Shaping a nanobody against a bacterial acetyltransferase

Our target was a bacterial acetyltransferase of the GNAT family. Its site combined an N-terminal strand with neighbouring helices and loops.

Target sequence: MRQIEIVQAGIESLEMLMEWRMEVLRHVFVLPEDASIEELERANLRYYRQQIPQGGHVACFARVDGETVGCGGVCIYEEMPSPDNPNGRCAYLMNIYCREPYRHQGIGRVIVRWLVGQALDRGIKKIYLETTDSGRSLYKSVGFQEMKDMMHIVY

Starting nanobody, numbered sequentially: QVQLQESGGGLVQAGGSLRLSCAVSGSFSSIEWMGWYRQAPGKQREFVASIFGGGGTIYRDSVKGRFTISRDNAKNTVYLQMNSLKPEDTAVYYCNALVFLPGGTGTLSDYWGQGTQVTVSS

Structure prediction before any mutation:
Amino acid sequence: MRQIEIVQAGIESLEMLMEWRMEVLRHVFVLPEDASIEELERANLRYYRQQIPQGGHVACFARVDGETVGCGGVCIYEEMPSPDNPNGRCAYLMNIYCREPYRHQGIGRVIVRWLVGQALDRGIKKIYLETTDSGRSLYKSVGFQEMKDMMHIVY
Amino acid sequence: QVQLQESGGGLVQAGGSLRLSCAVSGSFSSIEWMGWYRQAPGKQREFVASIFGGGGTIYRDSVKGRFTISRDNAKNTVYLQMNSLKPEDTAVYYCNALVFLPGGTGTLSDYWGQGTQVTVSS
């Protein structure tokens, strides 16, 4: 049984937030080492500066034995209210990541549970994410299920 | 040093009801998450329902509308009211809790109960 500390990261932690966000982008999206990501870096900096103070993003870090080993985030935004989502609020999980030495030890599940809890505490029940095949069992174990009626435009 | 005790399982006819309980005891400061999983013979353990410290609830689609999870904060006990039971609900039901450890550090640890058998006959 692993003891895991979850620390909410506000704007005071912007430097650390950016460091981890860039790490996730390079590893999860398999970017070439020589790829220029300066535009993405500036865009994420603007996103954090704008969204965190106004409640549009909740971020966290996971720590084990005092070492930061993982991160996660939830984007909070609005859609048009409907009977399926009367308050129109949405939560979209992103940036769920754990460094390789700490994977498969339940840390990702704790991060996800904590973020879902943050969304539910805010009255948000429309909670979703995008995942690869390798992440499905983790998200199913927290209560996520496949969402069938979504479409996108390929460009 | 944290223990979860399930109770309330048993044998019931299809269409019947059972209420499971899970009491949390030991050294912890608060409960972030409590939930129920189930495991039928030869199958993997699957999520059933959960309740978060703030009161929010999540259900597996196949039980939504039939099962209700609730919590008594004074007793540190979670309940699963299972109505309109089907033979497919037959399984060992396990309680799981994610708790904050004492010391005010935001340190979380999760614990499992021993399980309680639910058998639904046709």
């Amino acid at each position: 049984m692993r003891q895991i500390e979850i620390v909410q990261a506000g704007i005071e932690s912007l430097e650390m937030l950016m460091e981890w966000r860039m790490e996730v982008l390079r590893h999860v999206f398999v970017l070439p080492e020589d790829a220029s990501i300066e535009e993405l870096e500036r865009a994420n900096l603007r996103y954090y500066r704008q969204q965190i103070p106004q409640g549009g993003h909740v971020a966290c870090f996971a720590r084990v034995d005092g070492e930061t080993v993982g991160c996660g985030g939830v984007c909070i935004y609005e859609e048009m209210p409907s009977p399926d989502n009367p308050n129109g609020r949405c939560a979209y999980l992103m940036n769920i990541y754990c460094r390789e030495p700490y994977r498969h030890q339940g840390i990702g599940r704790v991060i996800v549970r904590w973020l879902v809890g943050q969304a539910l505490d805010r009255g948000i029940k429309k909670i979703y994410l995008e995942t690869t095949d390798s992440g499905r069992s983790l998200y199913k174990s927290v209560g996520f299920q496949e969402m069938k009626d979504m479409m996108h435009i390929v460009y | 040093q944290v223990q979860l005790q399930e109770s309330g399982g048993g044998l019931v006819q299809a269409g019947g009801s059972l209420r499971l309980s899970c009491a949390v005891s030991g050294s912890f400061s608060s409960i972030e998450w409590m939930g129920w999983y189930r495991q039928a013979p030869g199958k993997q353990r699957e999520f059933v329902a959960s309740i978060f410290g703030g009161g929010g609830t999540i259900y597996r689609d196949s039980v939504k509308g039939r099962f209700t999870i609730s919590r008594d904060n004074a007793k540190n006990t979670v309940y699963l009211q299972m109505n309109s039971l089907k033979p497919e609900d037959t399984a060992v039901y396990y309680c799981n809790a994610l708790v904050f450890l004492p010391g005010g550090t935001g340190t979380l640890s999760d614990y499992w109960g021993q399980g309680t058998q639910v058998t639904v006959s046709s």

Every structure and binding effect here was computed by a model, and none was measured.

At the outset, the nanobody's CDR3 ran along the target's strand, pairing backbones with Ile4 and Ile6. Its Trp33, Tyr37, Asn96 and Leu98 surrounded target Arg113, while Phe52 lay against the same helix. Each step mutated the parent sequence, meaning the best design so far, and was compared with it.

Applied to the starting design, G56M with T105N disfavored predicted binding. In CDR2, Met56 reached target Leu120 and Lys125, where glycine had only grazed Leu120, while CDR3 position 105 still just brushed Glu5. Framework Asp61 lost its backbone hydrogen bond to target Gln145, possibly offsetting the added packing.

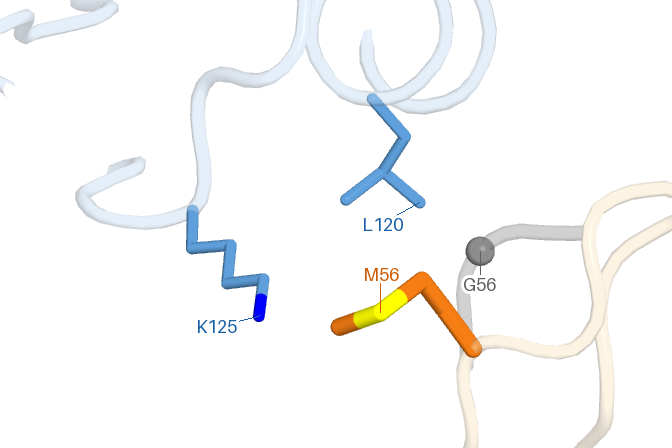
G56M near target Leu120 and Lys125, with the old side chain gray, the new one orange and target residues blue. These views use one predicted model apiece and draw its polar contacts as dashes; some don't hold up in repeat predictions, and the text doesn't count them.

Given G54F and Y111L, the model expected greatly diminished binding. Gly54 in CDR2 had skimmed target Asp121, and Tyr111 in CDR3 had rested on Met1. The variant had no reliable placement, so contacts could not tell us why.

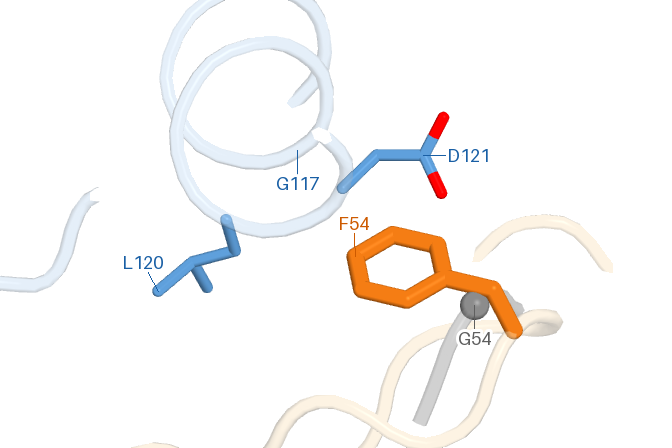
G54F near target Gly117, Leu120 and Asp121.

L101K was worth a look, because it impaired predicted binding. This CDR3 lysine kept leucine's packing against target Gln3 and added a hydrogen bond to it. Perhaps that bond did not repay the cost of drawing a charge out of water.

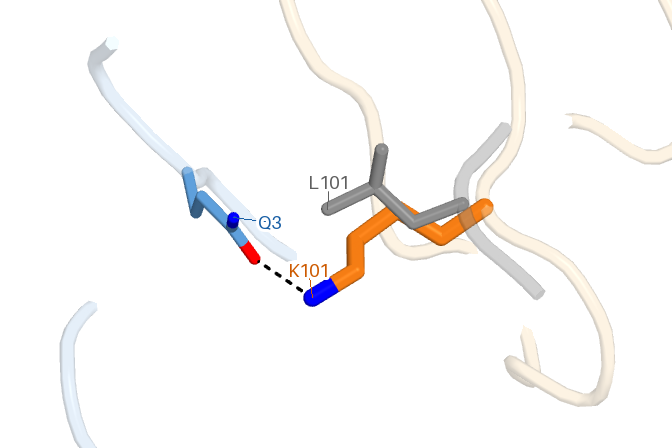
L101K beside target Gln3.

Introduced into the parent sequence, L108E worked against modelled binding. Glutamate kept the backbone bond to target Ile4 but gave up leucine's packing on Ile6 and Val110, and Gly106 lost its pairing with Ile6. That greasy patch probably suited a charge poorly.

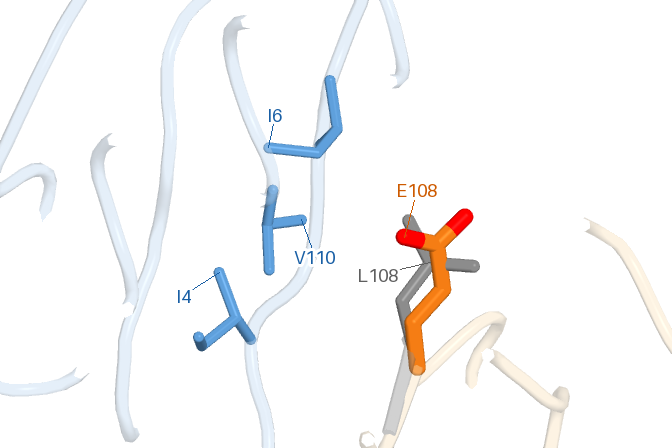
L108E with target Ile4, Ile6 and Val110.

With D110Y and Y111L in CDR3, the model expected much weaker binding and found no dependable pose. The pair removed the acid that had bridged to target Arg109 and the ring that had touched Met1, and either loss could have mattered.

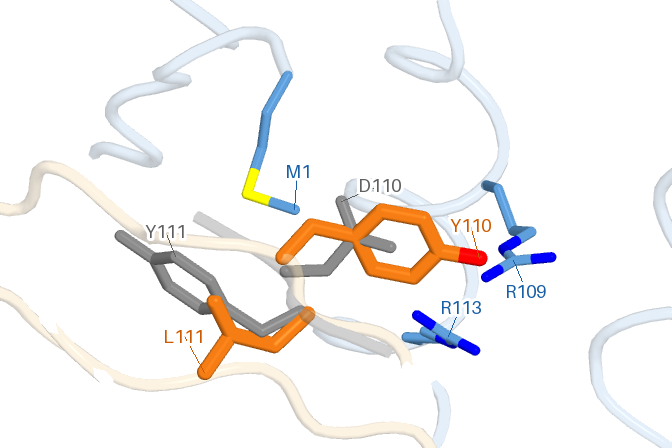
D110Y and Y111L laid onto the earlier pose, with target Met1, Arg109 and Arg113.

The next step, W33D with L98E, severely impaired predicted binding. Trp33 in CDR1 and Leu98 in CDR3 had both packed against target Arg113, and Leu98 also against Val110. No convincing complex emerged. Acids might seem natural partners for arginine, but its hydrocarbon stem may have needed nonpolar cover.

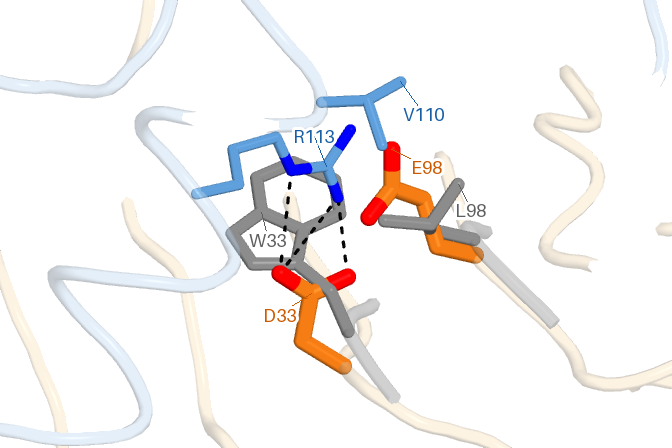
W33D and L98E near target Val110 and Arg113.

Applied together, F52Y and G106R favored predicted binding, and this became the parent sequence. Tyr52 kept phenylalanine's packing on target Val116, Gly117 and Leu120, though not on Arg113. Arg106 retained glycine's backbone pairing with Ile6, packed along Glu5 to Val7, and formed a salt bridge with Glu5. Either mutation could have been responsible.

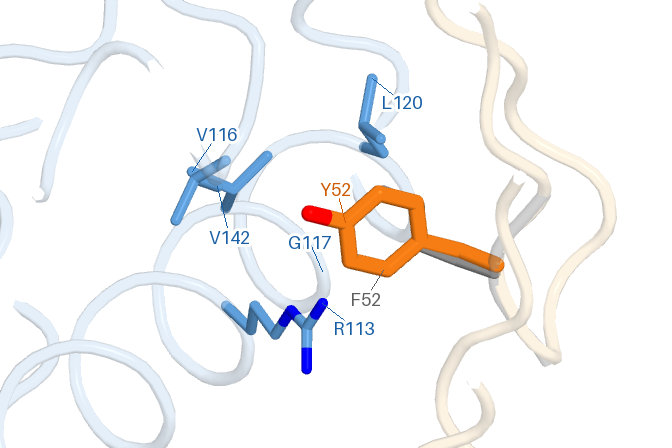
F52Y with target Arg113, Val116, Gly117, Leu120 and Val142.

Given G54S, the model expected essentially unaltered binding, so Gly54 stayed. Serine turned a glancing contact with target Asp121 into a hydrogen bond, and Tyr52 gained one to Arg113's backbone, but Arg106 lost its salt bridge. These changes may have cancelled.

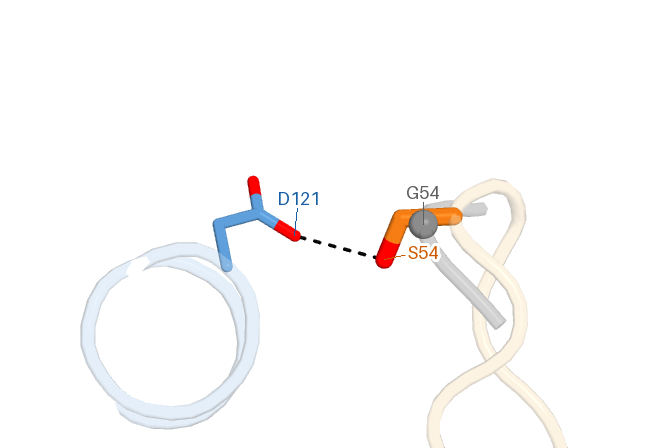
G54S beside target Asp121.

Y52N with Y111G deserved a look, because it sharply reduced predicted binding. It stripped away the rings that had met the target's helix and Met1. Lost packing was a plausible cause, but the pose was too uncertain to say.

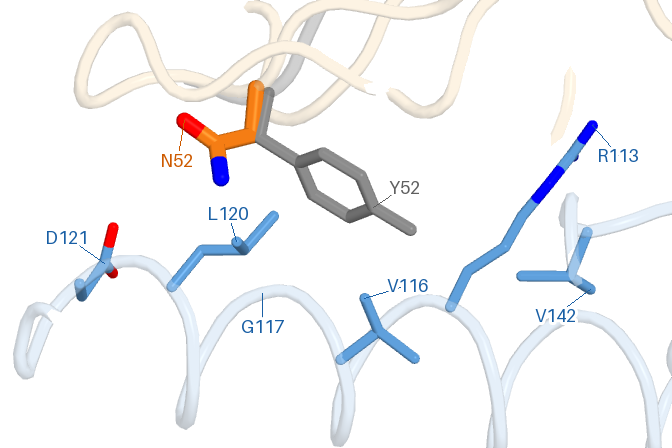
Y52N laid onto the earlier pose, with target Arg113, Val116, Gly117, Leu120, Asp121 and Val142.

On the parent sequence, R106S was roughly neutral for predicted binding, and Arg106 stayed. Serine lost the salt bridge and packing along the target's strand, keeping only the backbone pairing with Ile6. This suggested that arginine's extra contacts mattered little, and that the earlier gain may have owed more to Tyr52.

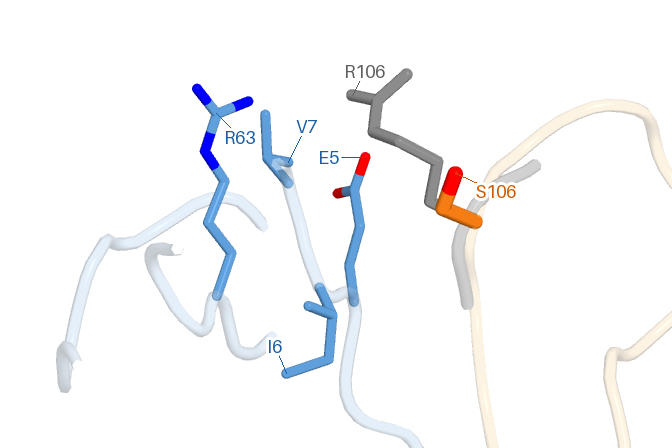
R106S with target Glu5, Ile6, Val7 and Arg63.

With I58L and L101S, the model expected far poorer binding. Position 58 in CDR2 shifted its packing from target Gly143 to Leu120, while the short Ser101 scarcely reached Gln3. Leucine's different branching or serine's smaller surface could explain the drop.

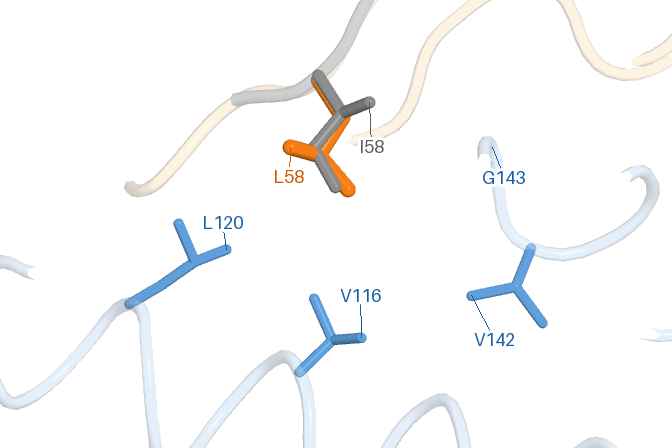
I58L with target Val116, Leu120, Val142 and Gly143.

E32L merited a look, because it greatly improved predicted binding, giving a new parent sequence. This CDR1 glutamate had only brushed target Arg113, Trp114 and Gly117, whereas leucine packed against Trp114. Replacing a poorly engaged charge with hydrocarbon beside an indole ring likely explained the gain.

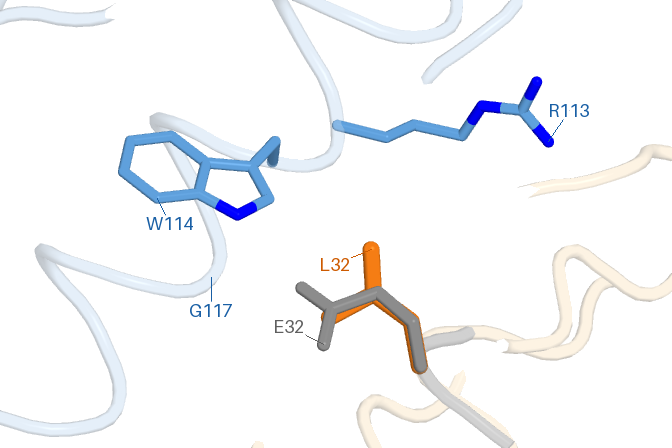
E32L with target Arg113, Trp114 and Gly117.

Added to that design, W33V and D110E favored modelled binding, and both were carried forward. The smaller Val33 still packed on target Arg113, and the longer Glu110 bridged to Arg109 and Arg113, as aspartate had by then. Asn96 lost a hydrogen bond to Arg109. These contacts did not explain the improvement.

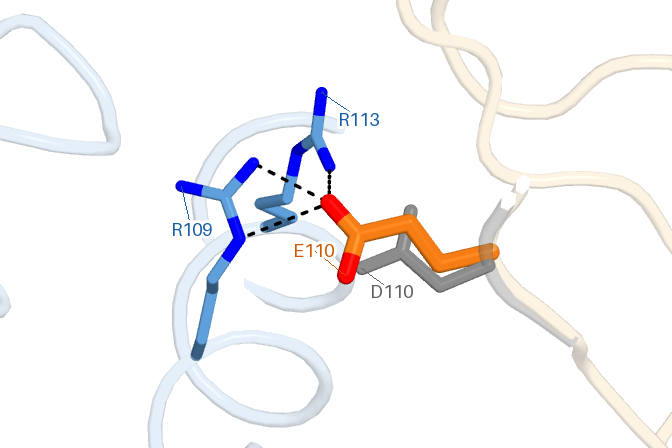
D110E with target Arg109 and Arg113.

Given Y52N and L108Y, the model expected greatly diminished binding. Asn52 kept target Leu120 and bonded to Asp121, but left Val116 and Gly117. Tyr108 traded Val110 for Trp114 and moved its backbone bond from Ile4 to Ile6, and the binder lost bonds to Glu5 and Gln145. Both a barer helix and a displaced CDR3 could have contributed.

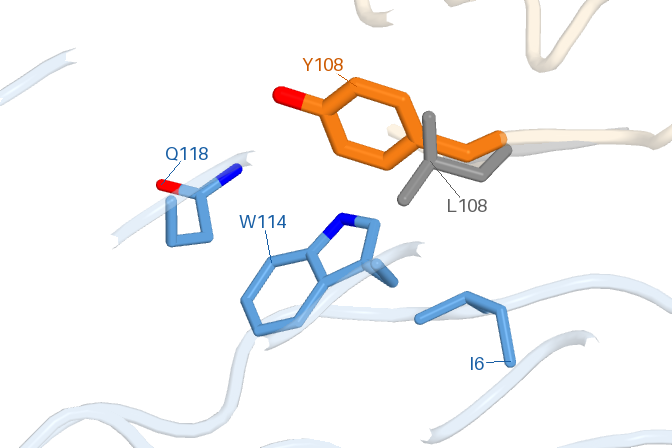
L108Y with target Ile6, Trp114 and Gln118, the old binder laid onto the new pose.

N96Y with L108E was worth a look, because it heavily impaired predicted binding. In CDR3, Tyr96 kept asparagine's hydrogen bond to target Arg113 and added packing, but Val33 lost that arginine and Tyr37 switched its bond from Arg109 to Arg113. Glu108 retained leucine's contacts this time, yet put a charge against Ile6 and Val110. Crowding, charge burial or both may have been the cost.

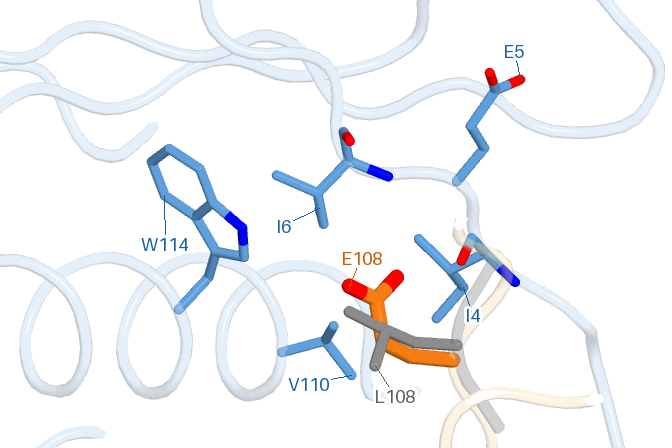
L108E with target Ile4, Glu5, Ile6, Val110 and Trp114.

The best design overall carried E32L, W33V, F52Y, G106R and D110E. It was predicted to bind far better than the start, with a confidently modelled interface.

Final sequence: QVQLQESGGGLVQAGGSLRLSCAVSGSFSSILVMGWYRQAPGKQREFVASIYGGGGTIYRDSVKGRFTISRDNAKNTVYLQMNSLKPEDTAVYYCNALVFLPGGTRTLSEYWGQGTQVTVSS

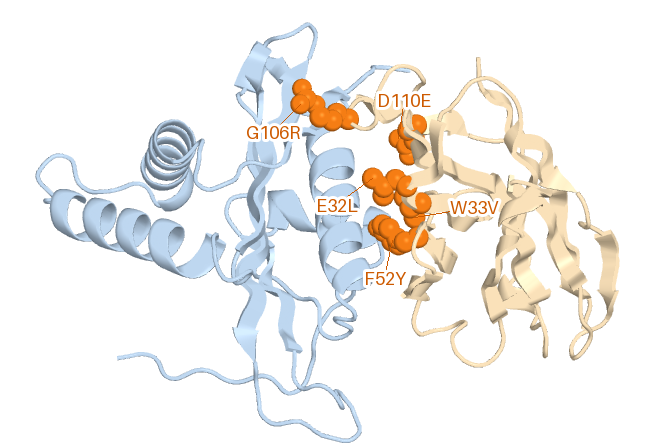
The final complex, target pale blue and binder pale orange, with changed side chains as orange spheres.

So what did this target want? The predictions favored nonpolar cover for its helix: binder Leu32 on Trp114, the clearest single gain, an aromatic ring at 52 across Val116, Gly117 and Leu120, and Val33 and Leu98 against Arg113. The best design also held an acid at 110 for Arg109 and Arg113, with Asn96 bonding to the latter. Along the strand, the predictions favored backbone pairing and leucines at 101 and 108, while 106 accepted arginine or serine. Framework Tyr37, Phe47 and Asp61, left unmutated, held the target's Ser141 to Gln145 stretch.

The predictions argued against lysine at 101 and glutamate at 108. Less certainly, because these mutations came in pairs, they discouraged acids at 33 and 98, asparagine at 52, bulky rings at 54, 96 and 108, and replacing Tyr111. An extra hydrogen bond or salt bridge was no guarantee of better predicted binding.